A protein surface that mixes acidic side chains, hydrophobic groups and exposed loop backbone poses a chemical problem: a binder must cover the nonpolar parts while replacing the hydrogen bonds that the polar parts make with water. Here the surface belongs to a guanosine polyphosphate pyrophosphohydrolase from Actinomycetes, and the binder is a nanobody. All structures and binding effects described are predicted by computation rather than measured.

Target sequence: MTALNLLVVYTDRLAECRDFYSELGLDLVAEKHGDGPEHYAAVLADGAVIEFYPAGDRPPTGRLRLGLSVAGAQSRTVRDPDGRTVVVNGV

Starting nanobody: QVQLQESGGGLVQAGGSLRLSCAASGQTFSDYDIGWFRQAPGKEREFVALISRSGIFTYYADSVQGRFTISRDNAETTVYLQMNSLKPEDTAVYYCAALRNISRIRGGAADYWGQGTQVTVSS

Backbone model:
């Protein structure tokens, strides 16, 4: 059995992504390890972790389509701050 | 630092409509998600609807889905709850609440609460 347990998204728009995904219901927690950059992590309902990191001098993750099931949300398709398609399935 | 005032409650016949308003005063209204909760006599306060601070995301309890619509006007610092197809079971005191983190809505962790407005739906 294979399961996704970690997804890391690198972005030039970290604060905007934090705000967007927090409004969608992710409980994003600020983290910092040693001298590394501040980033945000949320644990999803199945235990998988999604993280948002600043891209810094490296290329951002870029185009990515996400499907998320979100309790109580009205179903819709939206774009995140980096233009990624996010499909929200209200459950 | 945010004060919330509900208005628009009243008596209405089943099948009718009401529009509730939640007017905010104070700073940083745009930093908050705004929700509506209701409490009927002898029952615990329950979630009704929420709109995120950007207005992009809306959330509804199953019991009101398709009948109630939440919206916000940040220029007027006001959130509206349009309630259509009202049923006697919707009778309650409706409270407006401001939250900083929607993921904690089930824990009742609102930062600010209004004083409530009565909605009574007669059969």
């Amino acid at each position: 059995m294979t399961a996704l347990n970690l997804l890391v998204v690198y972005t030039d728009r970290l604060a905007e992504c934090r705000d967007f995904y927090s409004e969608l219901g992710l409980d994003l927690v600020a983290e910092k390890h040693g001298d590394g950059p501040e980033h945000y992590a949320a644990v999803l309902a199945d235990g998988a972790v999604i993280e948002f990191y600043p891209a810094g001098d490296r290329p951002p993750t870029g185009r990515l389509r996400l499907g998320l099931s979100v309790a109580g949300a009205q179903s819709r398709t939206v774009r995140d701050p980096d233009g990624r398609t996010v499909v929200v399935n209200g459950v | 630092q945010v004060q919330l005032q509900e208005s628009g409650g009243g008596l209405v016949q089943a099948g009718g409509s009401l529009r509730l308003s939640c007017a905010a005063s104070g700073q940083t209204f745009s930093d908050y998600d705004i929700g509506w909760f209701r409490q009927a006599p002898g029952k615990e306060r329950e979630f009704v609807a929420l709109i995120s601070r950007s207005g992009i995301f809306t959330y509804y309890a199953d019991s009101v889905q398709g009948r109630f619509t939440i919206s916000r006007d940040n220029a007027e610092t006001t959130v509206y709850l349009q309630m259509n197809s009202l049923k006697p079971e919707d009778t309650a005191v409706y409270y407006c609440a401001a939250l900083r983190n929607i993921s904690r809505i089930r824990g009742g962790a609102a930062d600010y609460w209004g004083q409530g407005t009565q909605v009574t739906v007669s059969s």

Numbering is sequential along each chain, with no antibody scheme. Initially, the binder's CDR2 supplies most contacts: S52 and S54 hydrogen-bond to target E23, on a helix, while F57 lies against target F20, E23, L24 and V78. Binder T58 and framework Y60 pair with the backbone of target loop residues Q74 and G72. Each variant is built on the running best and compared with it.

## Variant 1: Positions 54 and 57

With S54->N and F57->V in CDR2, the design comes out far behind in the prediction. No reliable pose emerges. Asparagine may disturb the bonds to target E23, and valine may underfill the ring's hydrophobic site, but their effects cannot be separated here.

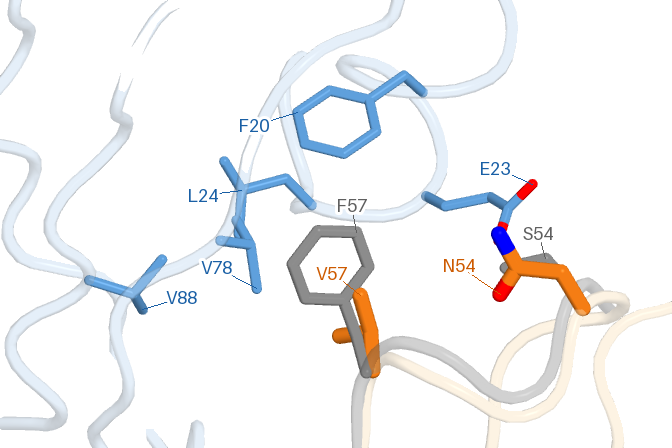
F57->V and S54->N overlaid on the earlier pose, with old side chains gray, new ones orange and target F20, E23, L24, V78 and V88 blue. Here and below, any dashes link polar atoms that lie close in one sampled model; the description keeps to bonds found in a majority of the models.

## Variant 2: Positions 33 and 58

D33->E in CDR1 and T58->M in CDR2 leave predicted affinity about unchanged, and neither is kept. Position 33 loses a marginal contact with target E23, which gains a salt bridge from binder R53. Methionine rests against target Q74 and preserves the backbone bond, which needs no particular side-chain group.

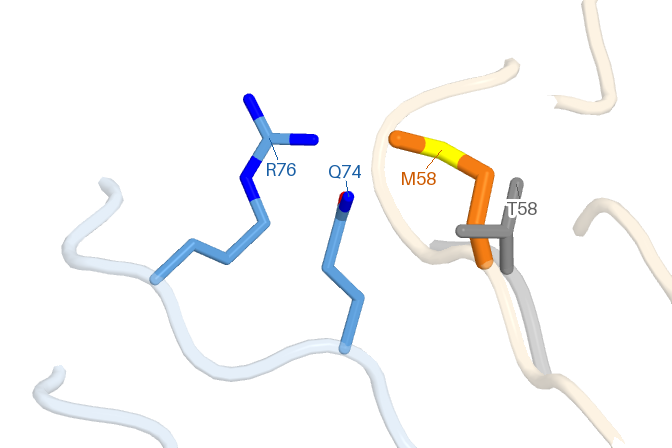
T58->M beside target Q74 and R76.

## Variant 3: Positions 57 and 104

Combining F57->R with R104->N in CDR3 is expected to reduce affinity greatly. The binder cannot be placed with confidence. Since R104 has no stable target contact, the likelier cause is a charge entering the hydrophobic site of F57.

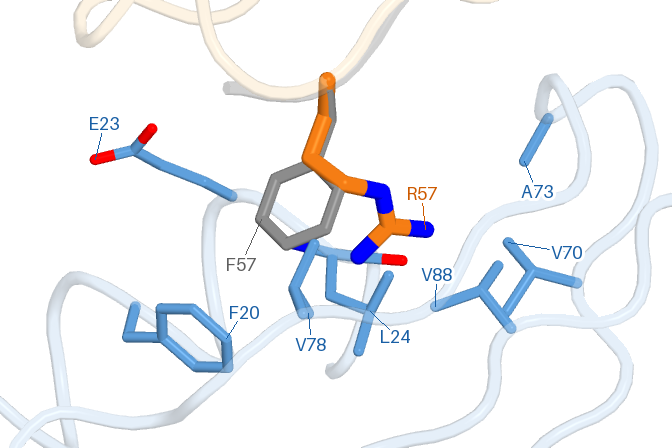
F57->R overlaid on the earlier pose, near target F20, E23, L24 and V78.

## Variant 4: Position 52

On making S52->T in CDR2, the modelled interface improves greatly, giving a new running best. Threonine, like serine, touches and hydrogen-bonds to target E23. Binder Y59 gains contact with target V70 but loses its bond to the L24 backbone, and binder R53 leaves E23. The added methyl group may steady the hydroxyl, although the contacts alone do not explain so large a gain.

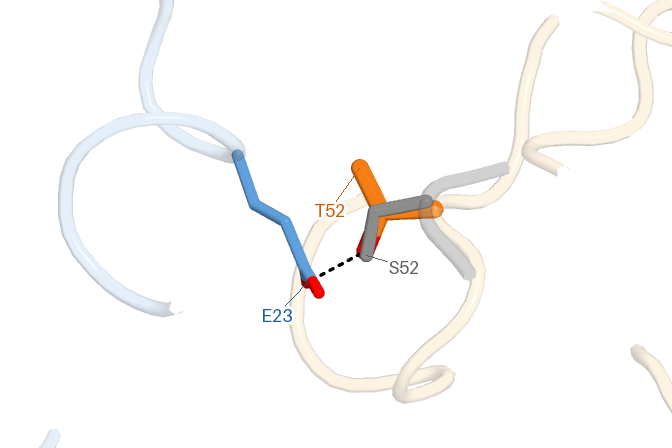
S52->T beside target E23.

## Variant 5: Position 103

The CDR3 change S103->T comes out about level in the prediction and is not retained. A glancing contact with target G25 becomes firmer, but glycine presumably offers little surface to bury.

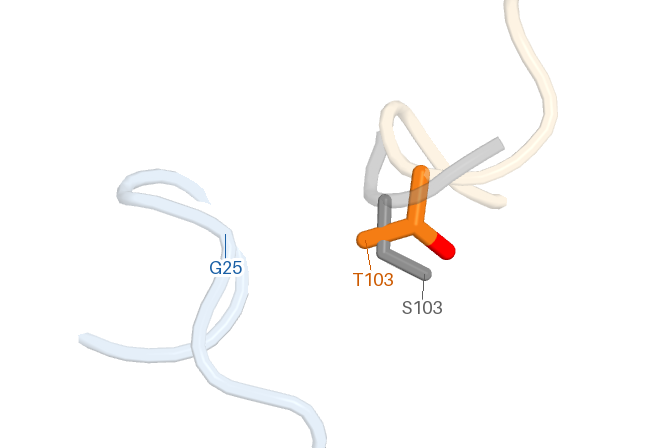
S103->T beside target G25.

## Variant 6: Positions 54 and 103

When S54->G accompanies S103->T, the modelled interface deteriorates. Glycine has no hydroxyl and bonds to target E23 only through backbone, while T103 merely grazes target G25, V70 and A71. The binder shifts, gaining helix contacts but losing hydrogen bonds to target R76 and Q74.

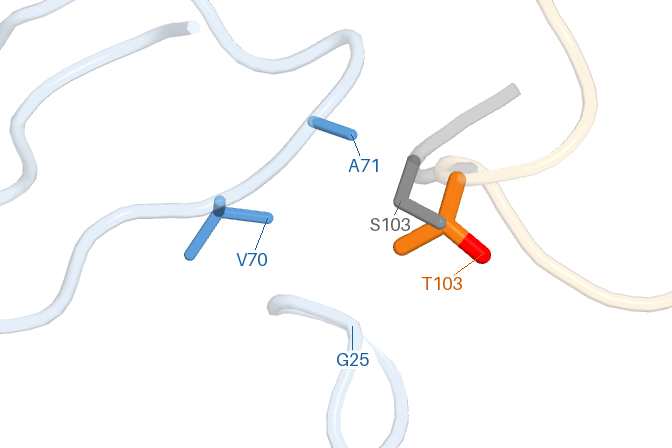
S103->T near target G25, V70 and A71, with the old binder overlaid on the new pose.

## Variant 7: Positions 54 and 57

S54->I and F57->L together put the design far behind in the prediction, with no dependable pose. Isoleucine's side chain cannot hydrogen-bond to target E23, and leucine, though hydrophobic, lacks the broad ring that meets target F20 and L24. Either loss could matter.

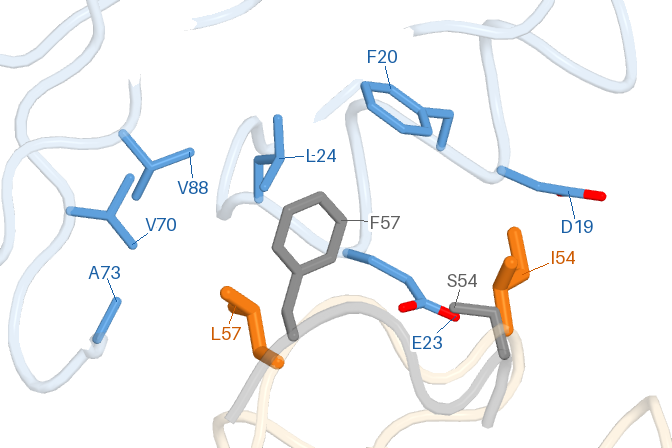
F57->L and S54->I near target D19, F20, E23 and L24.

## Variant 8: Position 54

Alone, S54->G is expected to reduce affinity sharply. The pose shifts again: binder R53 and I56 gain contacts with target E23, while bonds to target R76 and Q74 disappear. The serine hydroxyl probably helps hold CDR2 in register, and glycine's flexibility may compound its loss.

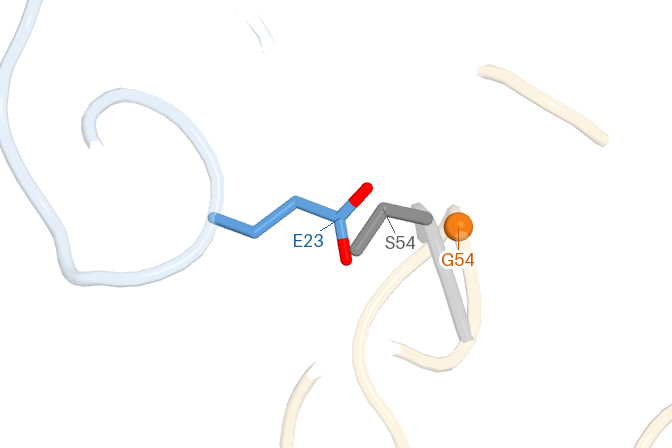
S54->G beside target E23, with the old binder overlaid on the new pose.

## Variant 9: Positions 99 and 104

With L99->A and R104->T in CDR3, the design comes out ahead in the prediction, and both changes join the running best. Neither position contacts the target steadily, before or after, but binder R106 gains a hydrogen bond to the backbone of target A71. The loop may settle differently, though neither change can be credited alone.

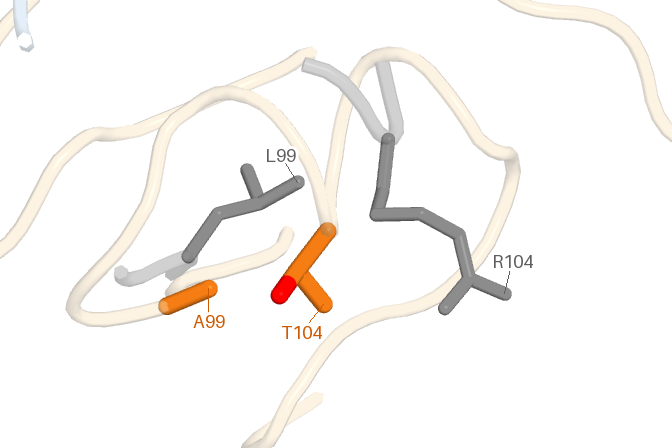
L99->A and R104->T, with no target residue near enough to draw.

## Variant 10: Positions 56 and 57

The CDR2 pair I56->R and F57->W is expected to reduce affinity. Arginine preserves isoleucine's contacts with target F20 and R76. Tryptophan keeps target L24 and V78 but trades F20 and E23 for A73, R76 and V88, and the backbone pairing with target Q74 and G72 is lost. The larger ring may wedge the chains apart, although its effect is not isolated.

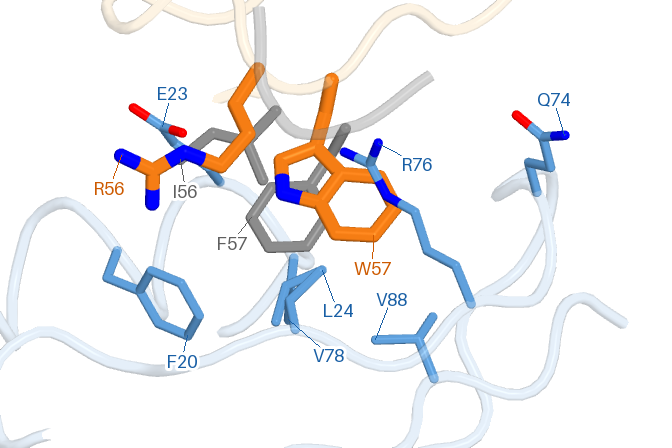
F57->W and I56->R among target F20, E23, L24, Q74, R76, V78 and V88.

## Variant 11: Positions 33 and 34

The CDR1 pair D33->S and I34->M is expected to enhance affinity, and both changes are carried forward. Neither position has a lasting target contact in either design, so contacts do not explain the gain. Removing a negative charge near an acidic helix could help, as could altered packing within the nanobody.

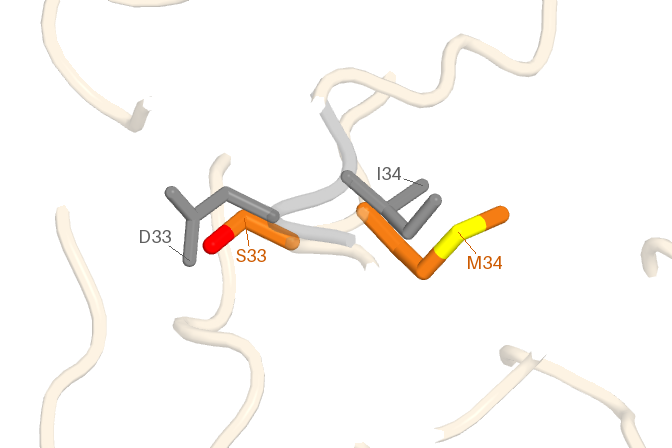
D33->S and I34->M, with no target residue near enough to draw.

## Variant 12: Position 57

With F57->R alone, the modelled interface deteriorates severely, and no trustworthy pose remains. This supports the inference from variant 3: the site lined by target F20, L24 and V78 seems unsuited to a charged group, even with acidic E23 nearby.

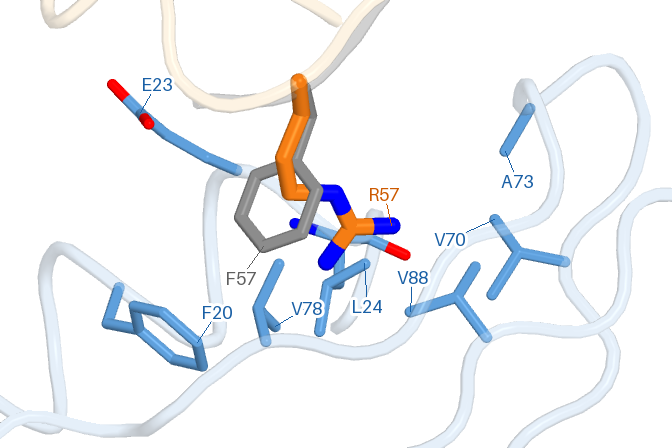
F57->R overlaid on the earlier pose, near target F20, E23, L24 and V78.

## Variant 13: Positions 57 and 59

Pairing F57->I with Y59->F in CDR2 leaves the design far behind in the prediction. Its placement is uncertain. Branched isoleucine may fit the ring's site poorly, while phenylalanine lacks the hydroxyl with which Y59 can bond to the backbone of target E23. Their separate costs are unknown.

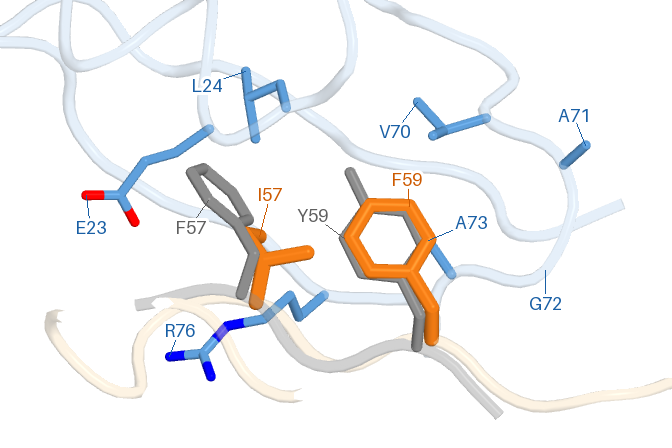
Y59->F and F57->I near target E23, L24, V70, G72 and A73.

## Variant 14: Position 54

By itself, S54->N is expected to reduce affinity greatly, and it yields no convincing pose. Polarity alone therefore seems insufficient. The longer amide probably cannot reproduce serine's close hydrogen-bonding geometry with target E23.

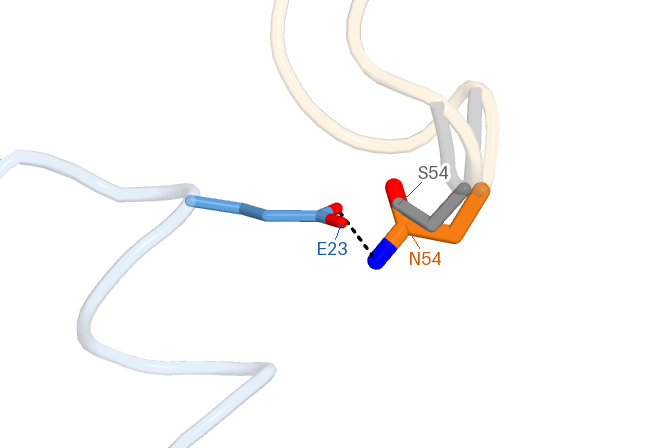
S54->N beside target E23.

## Variant 15: Position 59

After Y59->R, the modelled interface deteriorates drastically, leaving the pose unresolved. Tyrosine lies against target V70, G72 and A73 while bonding to the E23 backbone. Arginine can donate hydrogen bonds, but its flexible, charged chain is probably a poor substitute for the ring.

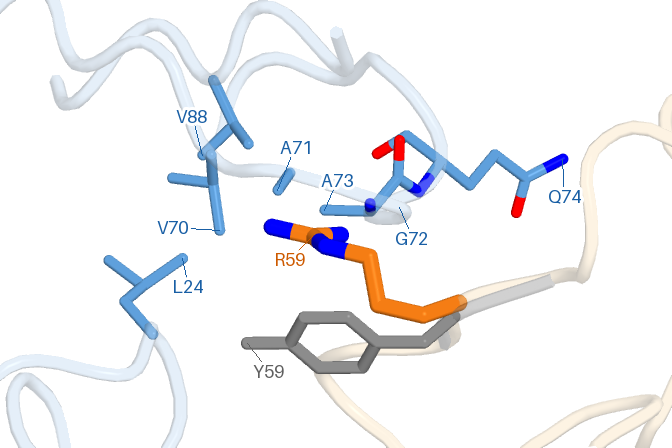
Y59->R overlaid on the earlier pose, near target L24, V70, G72 and A73.

## Variant 16: Positions 54 and 106

The variant carrying S54->K and, in CDR3, R106->V comes out far behind in the prediction. Lysine gives up serine's side-chain bond to target E23 and forms a salt bridge with target D19, but approaches the target's positive R18. Valine touches target G72 in place of arginine's bond to A71. As the pose shifts, binder R53 switches its salt bridge from D19 to E23, and bonds to target R76 and Q74 break. The new ion pairs apparently cannot repay these losses.

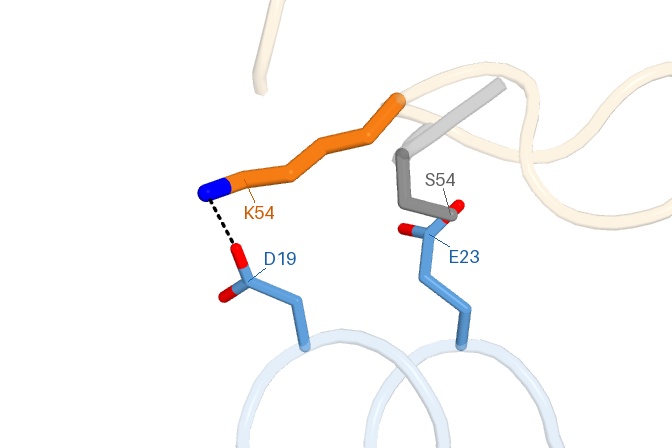
S54->K near target D19 and E23, with the old binder overlaid on the new pose.

## Variant 17: Position 54

S54->R is expected to cause a large drop in affinity. No reliable pose is found. Although arginine complements the charge of target E23, it is probably too bulky to bond from where serine sits.

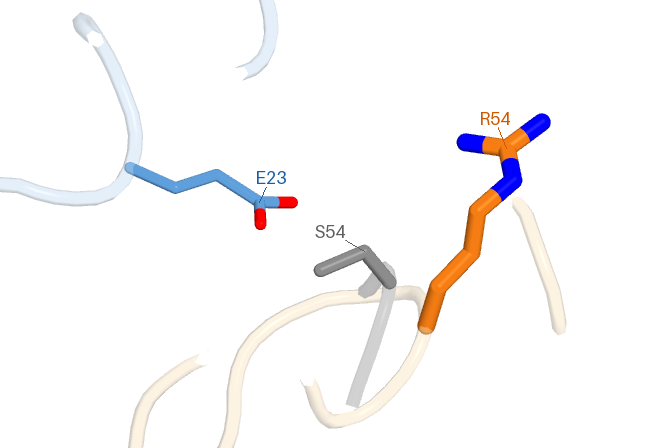
S54->R beside target E23.

## What the target asks of a binder

The best design overall is variant 11, which carries D33->S, I34->M, S52->T, L99->A and R104->T. It comes out far ahead of the start in the prediction, with a confidently modelled interface.

Final sequence: QVQLQESGGGLVQAGGSLRLSCAASGQTFSDYSMGWFRQAPGKEREFVALITRSGIFTYYADSVQGRFTISRDNAETTVYLQMNSLKPEDTAVYYCAAARNISTIRGGAADYWGQGTQVTVSS

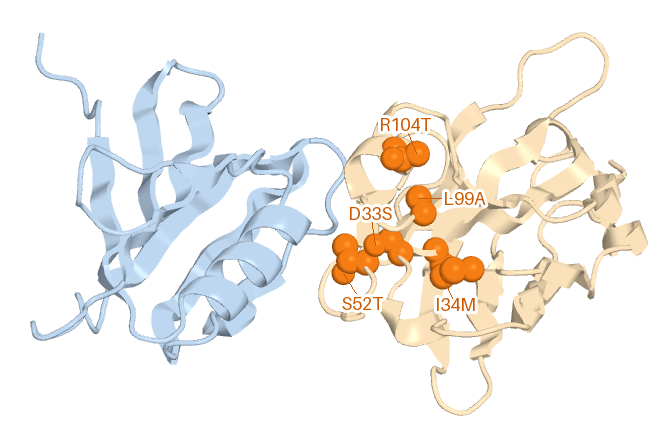
The final complex, with the target pale blue, the binder pale orange and side chains that differ from the start as orange spheres.

The predictions favor an interface carried by CDR2, with small hydroxyl side chains meeting target E23: threonine at binder position 52 and serine at 54. They favor phenylalanine at 57 against target F20, L24 and V78, and tyrosine at 59 spanning helix and loop. Backbone hydrogen bonds involving binder I56, T58 and Y60 appear to hold the register with target R76, Q74 and G72. At the edges, binder R53 pairs with target D19, and binder I102 and R106 reach target E23 and A71, respectively.

The predictions disfavor glycine or larger residues at 54, arginine at 57 or 59, and new contacts gained at the expense of backbone pairing. Every variant replacing F57 falls behind, though only arginine is tested alone. The predicted gains come from a subtle change that keeps the hydroxyl at 52, and from paired changes in CDR1 and CDR3 outside the direct contacts.